Designing a nanobody against NADH:ubiquinone oxidoreductase

The surface in question is a stretch of beta sheet bordered by a short helix and several loops, mixing nonpolar and charged side chains. It belongs to NADH:ubiquinone oxidoreductase from Thiomicrospira, possibly a single domain of it.

Target sequence: MKQHLTPTAEQRLFPNFNQTPGEQAWYFVSDQVMGGVSHGEVHTYAEQGQIQTCLQGQVSLENNGGFIQMQWVLDRGVDLSQFNGFYVDWRGQTPALALHLKTDQLMRPWQSYRYETQVSAQWQRQYIAFTDFAPYRTDAPLDLAHVRRLAVIALGEAGPVQVCVREMGLYRS

Starting nanobody: QVQLVESGGGLVQAGGSLRLSCAASGFTVEDHIMYWYRQAPGKEREWVAAIGAGSGTTEYADSVKGRFTISRDNAKNTVYLQMNSLKPEDTAVYYCYVELNGHYWGQGTQVTVSA

Structure prediction before any mutation:
């Protein structure tokens, strides 16, 4: 039922055609920052005139780990309150998938706002409202003027991961 | 070039004090959450303290609250960790950390607290 949205406007964030494919702002992060042993990588490449970025790797739950992700860093001047949510045109295979948001107001590294979802082998565009993100280990309401990071994350289930994004941005209903 | 350089570590007796510095270059510390982490031998790296962008709201791990103070000098682009009432359990390598378009860690500074 949530696929009844008909956006009146979209603002693309990825790909950014003013940058070369290797300069797109997707960055790999794993649980190695906290002692985990998951591994992977992020690759941005062009194919038949289409840019895509893929998160690929293996999630392990050993050493209190359990994730790999790719992050998009939002400019400080971006105020998301003019929009209703993100759209993501993506596909892949992964045992678990979520979007995480972080604001510059979340002071503890484990805090975020989270939306759990899934993808299929087929390219599909999902529209994900900001109001569908749930706080994780924070009582602070999501402040759309202070969002700094969006993560595409495979979290909590061990196994192989491939998730590819060919377009991502903001929408207004 | 993003770079974080910690200094100020050393050997100190229990009950003593040290101030660590993290000199940053390649970005403006006021615009980001800045963190201190530490890692004791044989243990996982653990979060110690954070200072927020702008207003500089601070947060601390329970094990150091009331004894450690994180602060920032925007003119020097430097973050500090004032450590008071040090305990042998505070012995660790202390790291400055920021998450920008990637993970950036300093090389660390050793703090050793003797009984």
């Amino acid at each position: 039922m949530k696929q009844h949205l008909t956006p009146t406007a979209e603002q693309r964030l990825f790909p950014n055609f003013n940058q070369t494919p290797g300069e797109q702002a997707w960055y790999f992060v794993s649980d190695q920052v906290m002692g985990g042993v998951s591994h992977g990588e992020v690759h941005t490449y062009a194919e038949q005139g289409q840019i895509q970025t893929c998160l690929q790797g293996q999630v392990s739950l050993e050493n209190n780990g359990g994730f790999i992700q790719m992050q998009w860093v939002l400019d400080r001047g971006v105020d998301l309150s003019q929009f209703n949510g993100f759209y993501v045109d993506w596909r892949g295979q992964t045992p678990a998938l979520a979007l995480h948001l972080k604001t510059d107001q979340l002071m503890r590294p484990w805090q975020s706002y989270r939306y759990e979802t899934q993808v299929s082998a087929q390219w599909q565009r999902q529209y994900i409202a900001f109001t569908d993100f749930a706080p994780y280990r924070t009582d602070a309401p999501l402040d759309l003027a202070h969002v700094r990071r969006l993560a595409v994350i495979a979290l909590g289930e061990a196994g192989p991961v491939q998730v590819c994004v060919r377009e991502m941005g903001l929408y207004r209903s | 070039q993003v770079q974080l350089v910690e200094s100020g570590g050393g050997l100190v007796q229990a009950g003593g004090s040290l101030r660590l510095s993290c000199a940053a270059s390649g970005f403006t510390v006021e615009d980001h959450i800045m963190y201190w982490y530490r890692q004791a031998p044989g243990k996982e790296r653990e979060w110690v303290a954070a200072i927020g962008a702008g207003s500089g709201t601070t947060e601390y791990a329970d094990s150091v609250k009331g004894r450690f103070t994180i602060s920032r000098d925007n003119a020097k682009n430097t973050v500090y960790l004032q450590m008071n009432s040090l305990k042998p359990e505070d012995t660790a390598v202390y790291y400055c950390y920021v998450e920008l378009n990637g993970h950036y860690w300093g090389q660390g500074t050793q703090v050793t607290v003797s009984a």

Numbering runs sequentially along each chain, without an antibody scheme. Every structure and binding effect here is computed, not measured. Each round makes replacements in the parent sequence, the best binder so far, and is compared with it.

1. What does G52R+E99Y do to the starting nanobody? It ranks worse. CDR2 gains a long cation in place of glycine, and CDR3 trades an acid for an aromatic ring. Neither design can be placed reliably on the target, so contacts offer no explanation.

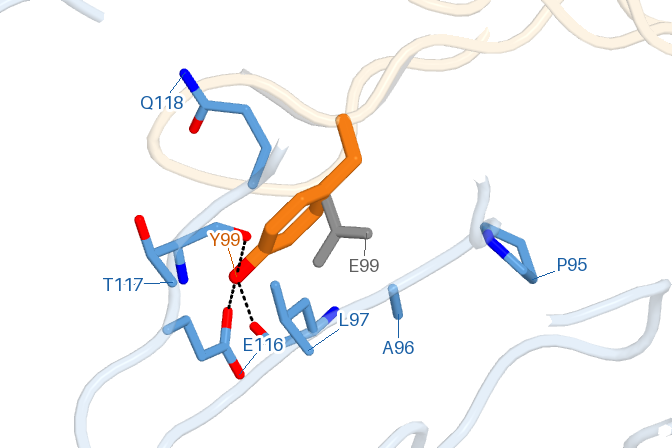
E99Y near target P95, L97 and E116, with the old binder laid onto the new pose (old side chain gray, new orange, target residues blue). The close-ups each come from a single predicted structure, whose polar contacts are dashed; the text counts only contacts that most of the models share.

2. How does E99M+N101T fare? Predicted affinity decreases. CDR3 loses a negative charge to methionine and an amide to threonine, but with the binding mode uncertain before and after, the cause is unknown.

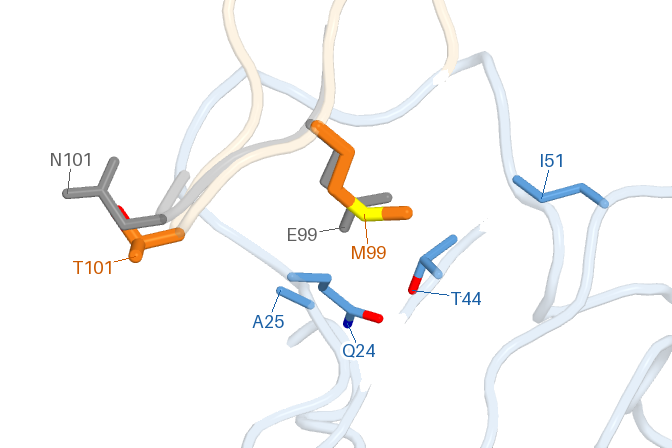
E99M+N101T near target Q24, A25, T44 and I51, with the old binder laid onto the new pose.

3. Does D31Y+L100Q help or hurt? The pair is expected to hurt. An acid in CDR1 becomes aromatic and a leucine in CDR3 becomes polar, again without a dependable structure to interpret.

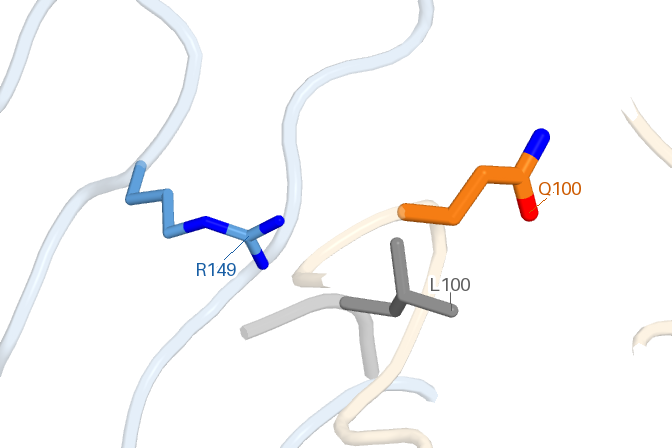
L100Q beside target R149.

4. What happens when both histidines are replaced, in H32N+H103K? This design comes out behind in the prediction. Both new side chains are polar, and the nanobody's placement remains unresolved. The start is still the parent sequence.

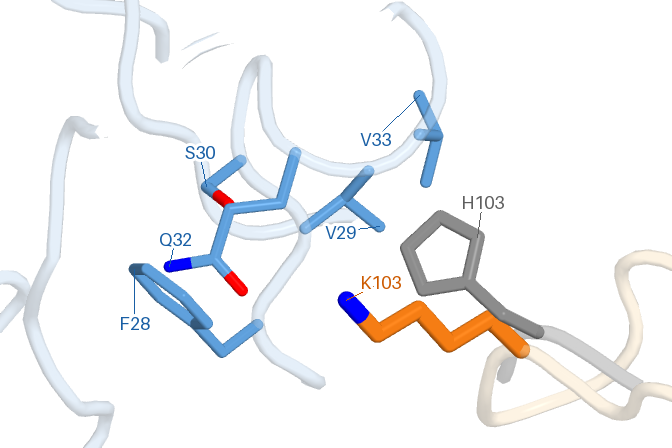
H103K beside target F28, V29 and V33.

5. What about H103V alone? Predicted affinity increases greatly, and this becomes the parent sequence. The nanobody now adopts a defined position, with its V103 against target Y27 and V29. A compact nonpolar side chain probably suits this hydrophobic strand surface better than histidine or lysine.

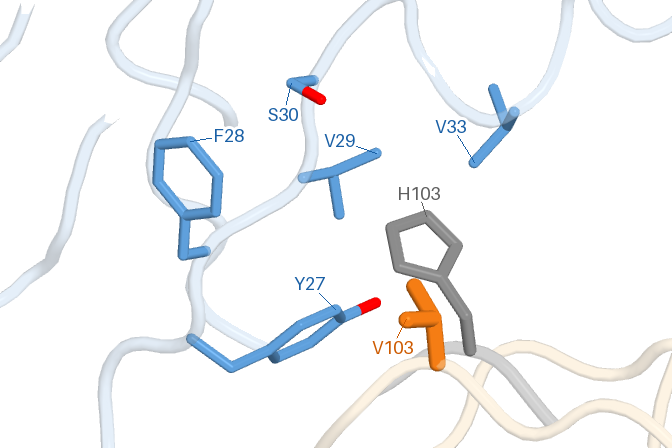
H103V beside target Y27, V29 and V33.

6. Where does T57F+G102K land? It ranks far worse. Binder T57 had grazed target M107, and binder G102 had grazed target Y27; afterwards, the complex is no longer well defined. Either larger side chain could crowd its neighbor, and their effects cannot be separated.

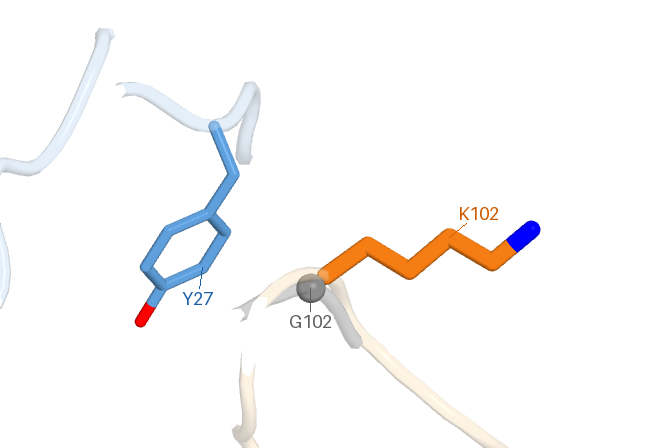
G102K beside target Y27.

7. Is Y35P+G54Y a gain or a loss? It comes out ahead in the prediction, and both replacements are kept. Where glycine made no lasting contact, binder Y54 lies against target R76 and hydrogen bonds to it, a pairing suited to tyrosine's flat ring and hydroxyl. Binder position 35 loses its slight touch on target M107, and binder D31 stops packing against R76. The tyrosine plausibly outweighs these losses, though the proline may also contribute.

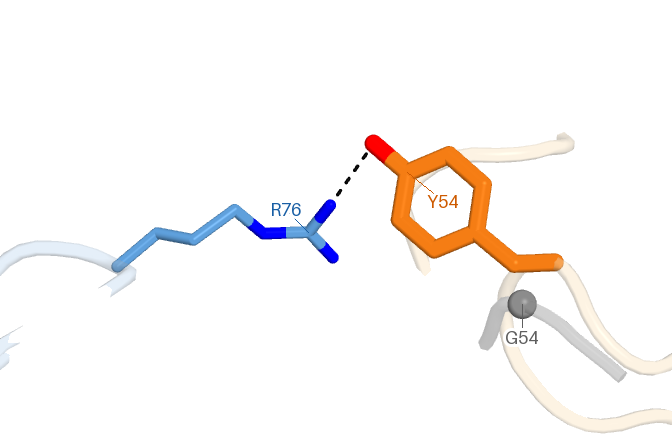
G54Y beside target R76.

8. What follows from another glycine-to-tyrosine replacement, G52Y? The result is expected to be a much weaker binder. Binder G52 just reaches target M107, whereas the variant has no trustworthy placement. There may be no room for a ring here, or CDR2 may need glycine's backbone flexibility.

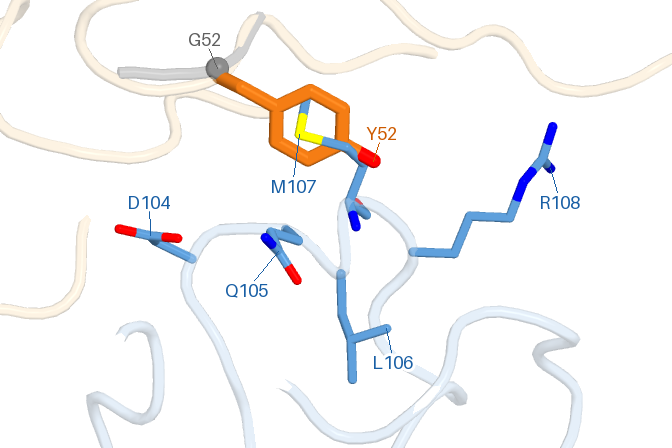
G52Y near target D104 through R108, with the variant laid onto the earlier design's pose.

9. How does H32Y+E99Q compare? Predicted affinity decreases. Binder position 32 makes no persistent contact either way. Binder Q99 keeps the backbone hydrogen bond to target R149 and rests against that residue, but lacks the bond E99 made to target Y27. A carboxylate is probably the better acceptor, and its charge suits the nearby arginine.

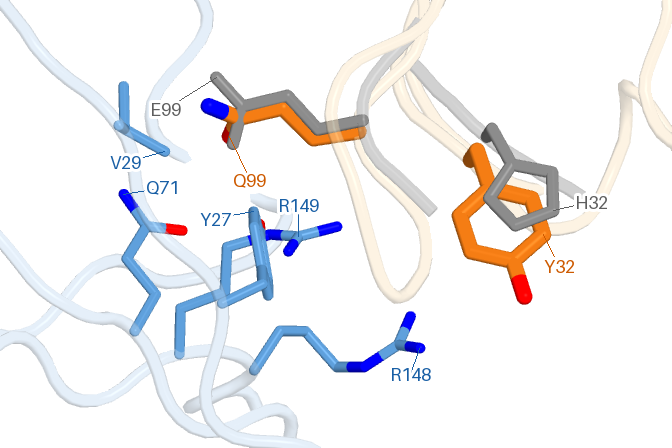
H32Y+E99Q with target Y27, Q71, R148 and R149.

10. What is the effect of L100A+V103H? It ranks far worse. Binder position 100 retains its backbone hydrogen bond to target R149. However, binder H103 only brushes target F28 and V29, where valine packed against V29, and binder E99 loses its bond to target Y27. Round 5 points to the histidine as a cause, although shortening the leucine may add to the cost.

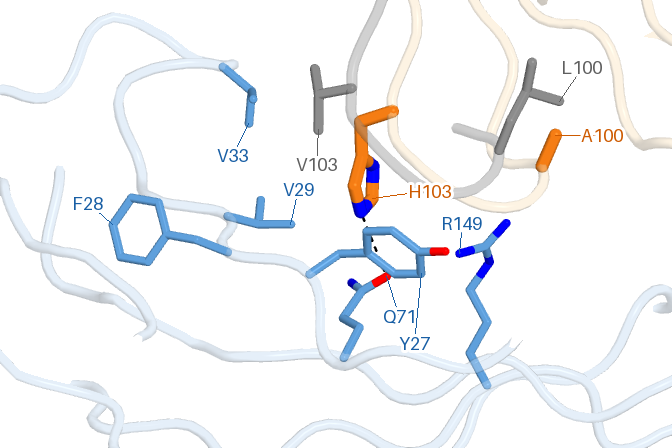
L100A+V103H with target Y27, F28, V29 and R149.

11. Which way does Y97T+G102Y move the prediction? Computed affinity falls sharply, and no reliable arrangement remains. Binder Y97 had packed against target V33, while binder G102 lay at the edge of target Y27. Removing the first ring, adding bulk at the glycine as in round 6, or both could be responsible.

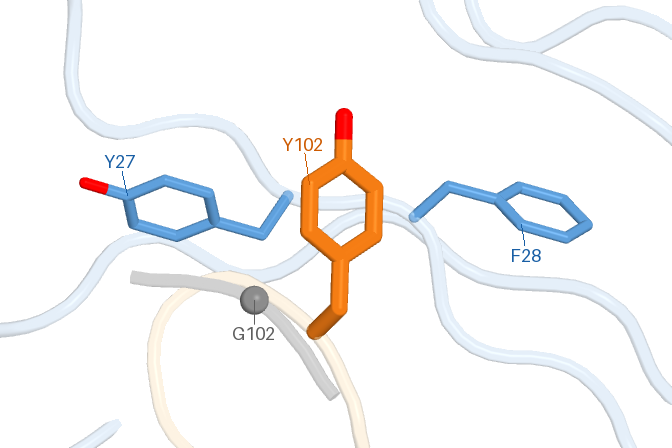
G102Y beside target Y27 and F28.

12. What comes of I33S+L100M? The pair is expected to hurt considerably. Binder I33 packed against target D104 and M107, contacts that the small, polar serine does not maintain. Binder M100 skims target Y27, V73 and R149 but lacks leucine's backbone hydrogen bond to R149. Either loss could matter.

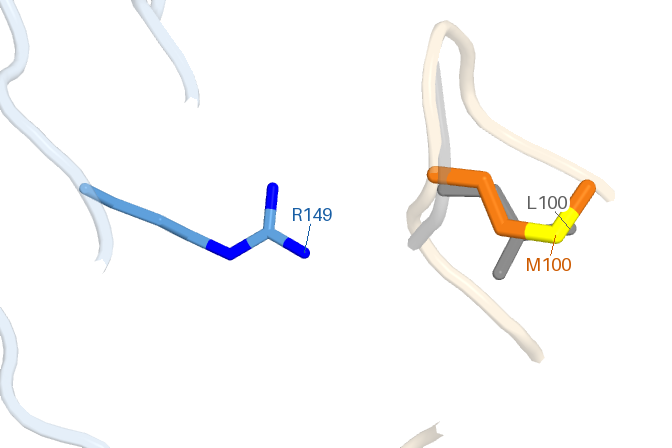
L100M beside target R149.

13. How does Y54T+E99V perform? It comes out far behind in the prediction, with its placement uncertain. In the parent sequence, binder Y54 engages target R76, and binder E99 bonds to target Y27 and R149. Threonine probably lacks the reach for R76, and valine's side chain cannot hydrogen bond to Y27.

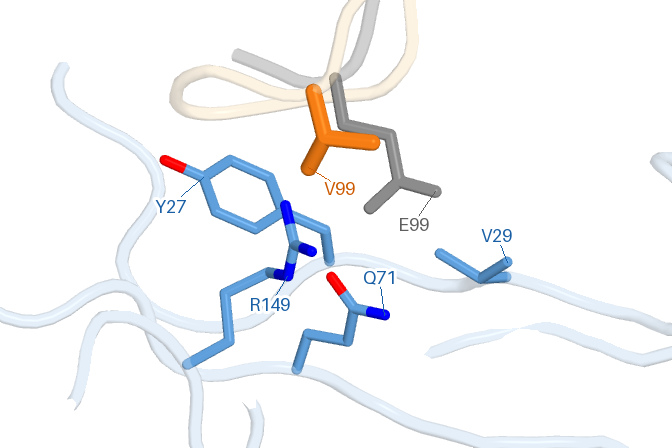
E99V beside target Y27, V29, Q71 and R149.

14. What does A53S+N101Y bring? Predicted affinity increases, making this the parent sequence. Binder N101 had only grazed target Y27, whereas Y101 settles against nonpolar target V73. Binder S53 lightly touches target D104, where alanine had no stable contact, and binder D31 gains a salt bridge to target R76. The added packing and charge pairing likely help, but neither replacement is tested alone.

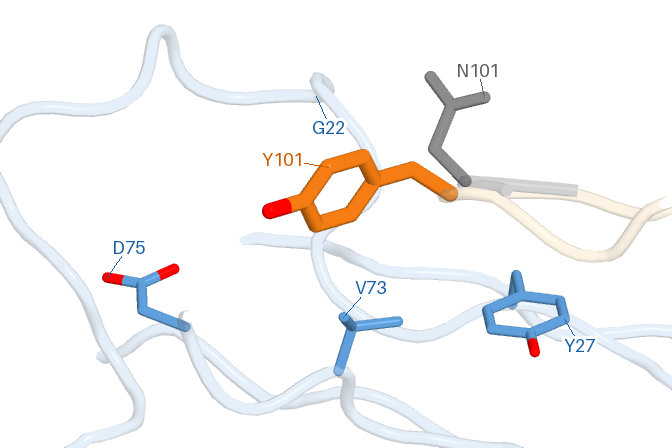
N101Y beside target G22, Y27, V73 and D75.

15. Where does D31N+G52Q leave the design? It is expected to be a far weaker binder, and its binding mode becomes unclear. Neutral asparagine cannot reproduce binder D31's salt bridge to target R76. Glutamine adds bulk where binder G52 sat close to target M107, echoing round 8, so both replacements are suspects.

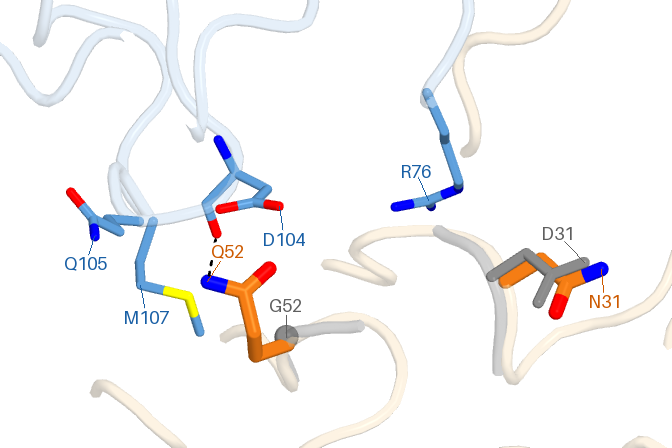
D31N+G52Q with target R76, D104, Q105 and M107.

16. How does the prediction respond to S53L+Y54R? It ranks about the same, and the parent sequence stays. Binder R54 gives up tyrosine's contacts with target R76, a like charge. Meanwhile, binder L53 packs against target D104 more fully than serine, and binder Y101 gains packing on target E23 and a hydrogen bond to its backbone. Gains and losses appear to cancel.

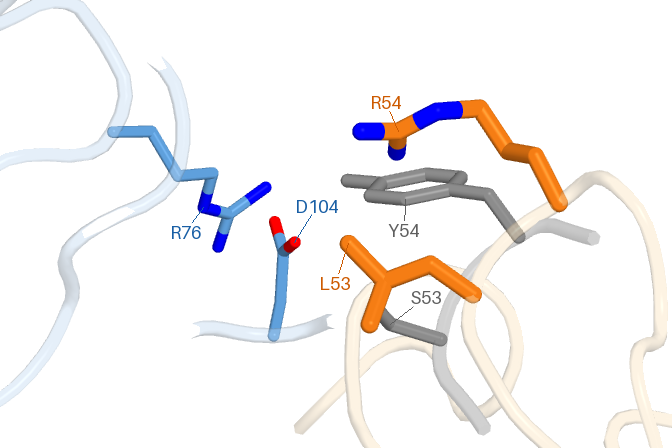
S53L+Y54R beside target R76 and D104.

17. What does Y101H do? Predicted affinity is essentially unchanged, and the replacement is not kept. Binder H101 rests on target V73 as tyrosine did, and also meets target E23. Either ring seems adequate here.

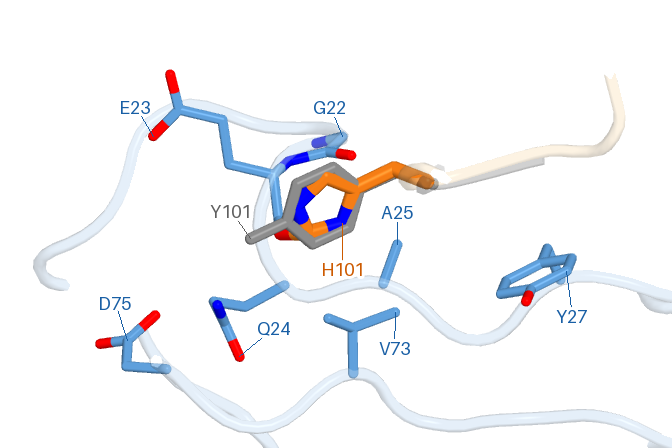
Y101H beside target E23, Y27, V73 and D75.

The best design overall comes from round 14 and carries Y35P+A53S+G54Y+N101Y+H103V. It ranks far better than the start, and its interface is predicted with moderate confidence.

Final nanobody: QVQLVESGGGLVQAGGSLRLSCAASGFTVEDHIMPWYRQAPGKEREWVAAIGSYSGTTEYADSVKGRFTISRDNAKNTVYLQMNSLKPEDTAVYYCYVELYGVYWGQGTQVTVSA

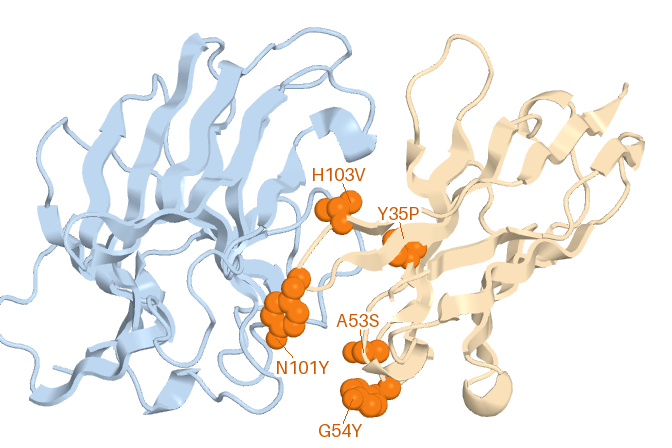
The whole final complex, with the target pale blue, the binder pale orange and side chains that differ from the start as orange spheres.

The predictions most clearly favor a compact hydrophobic side chain at binder position 103, against target V29. Around it, they favor a glutamate at 99, which bonds to target Y27 and, in the final design, forms a salt bridge with target R149. The backbone of binder residues 99 and 100 also holds R149, while rings at 97 and 101 cover target V33 and V73.

On the target's loops, the favored binder has an acid at 31 and a tyrosine at 54 for target R76, although losing that tyrosine can apparently be offset. Nonpolar binder I33 meets target D104 and M107. Untested positions complete the modelled interface: binder Y37 and W105 lie on target M34 and V33, binder W47 on target R108 through W110, and binder E44 and E59 pair with target N64 and R108.

The predictions argue against bulk at binder position 52 and histidine at 103. With less certainty, since these replacements came in pairs, they also discourage enlarging binder G102, shrinking I33 or Y97, replacing L100, and removing the charge of D31 or E99.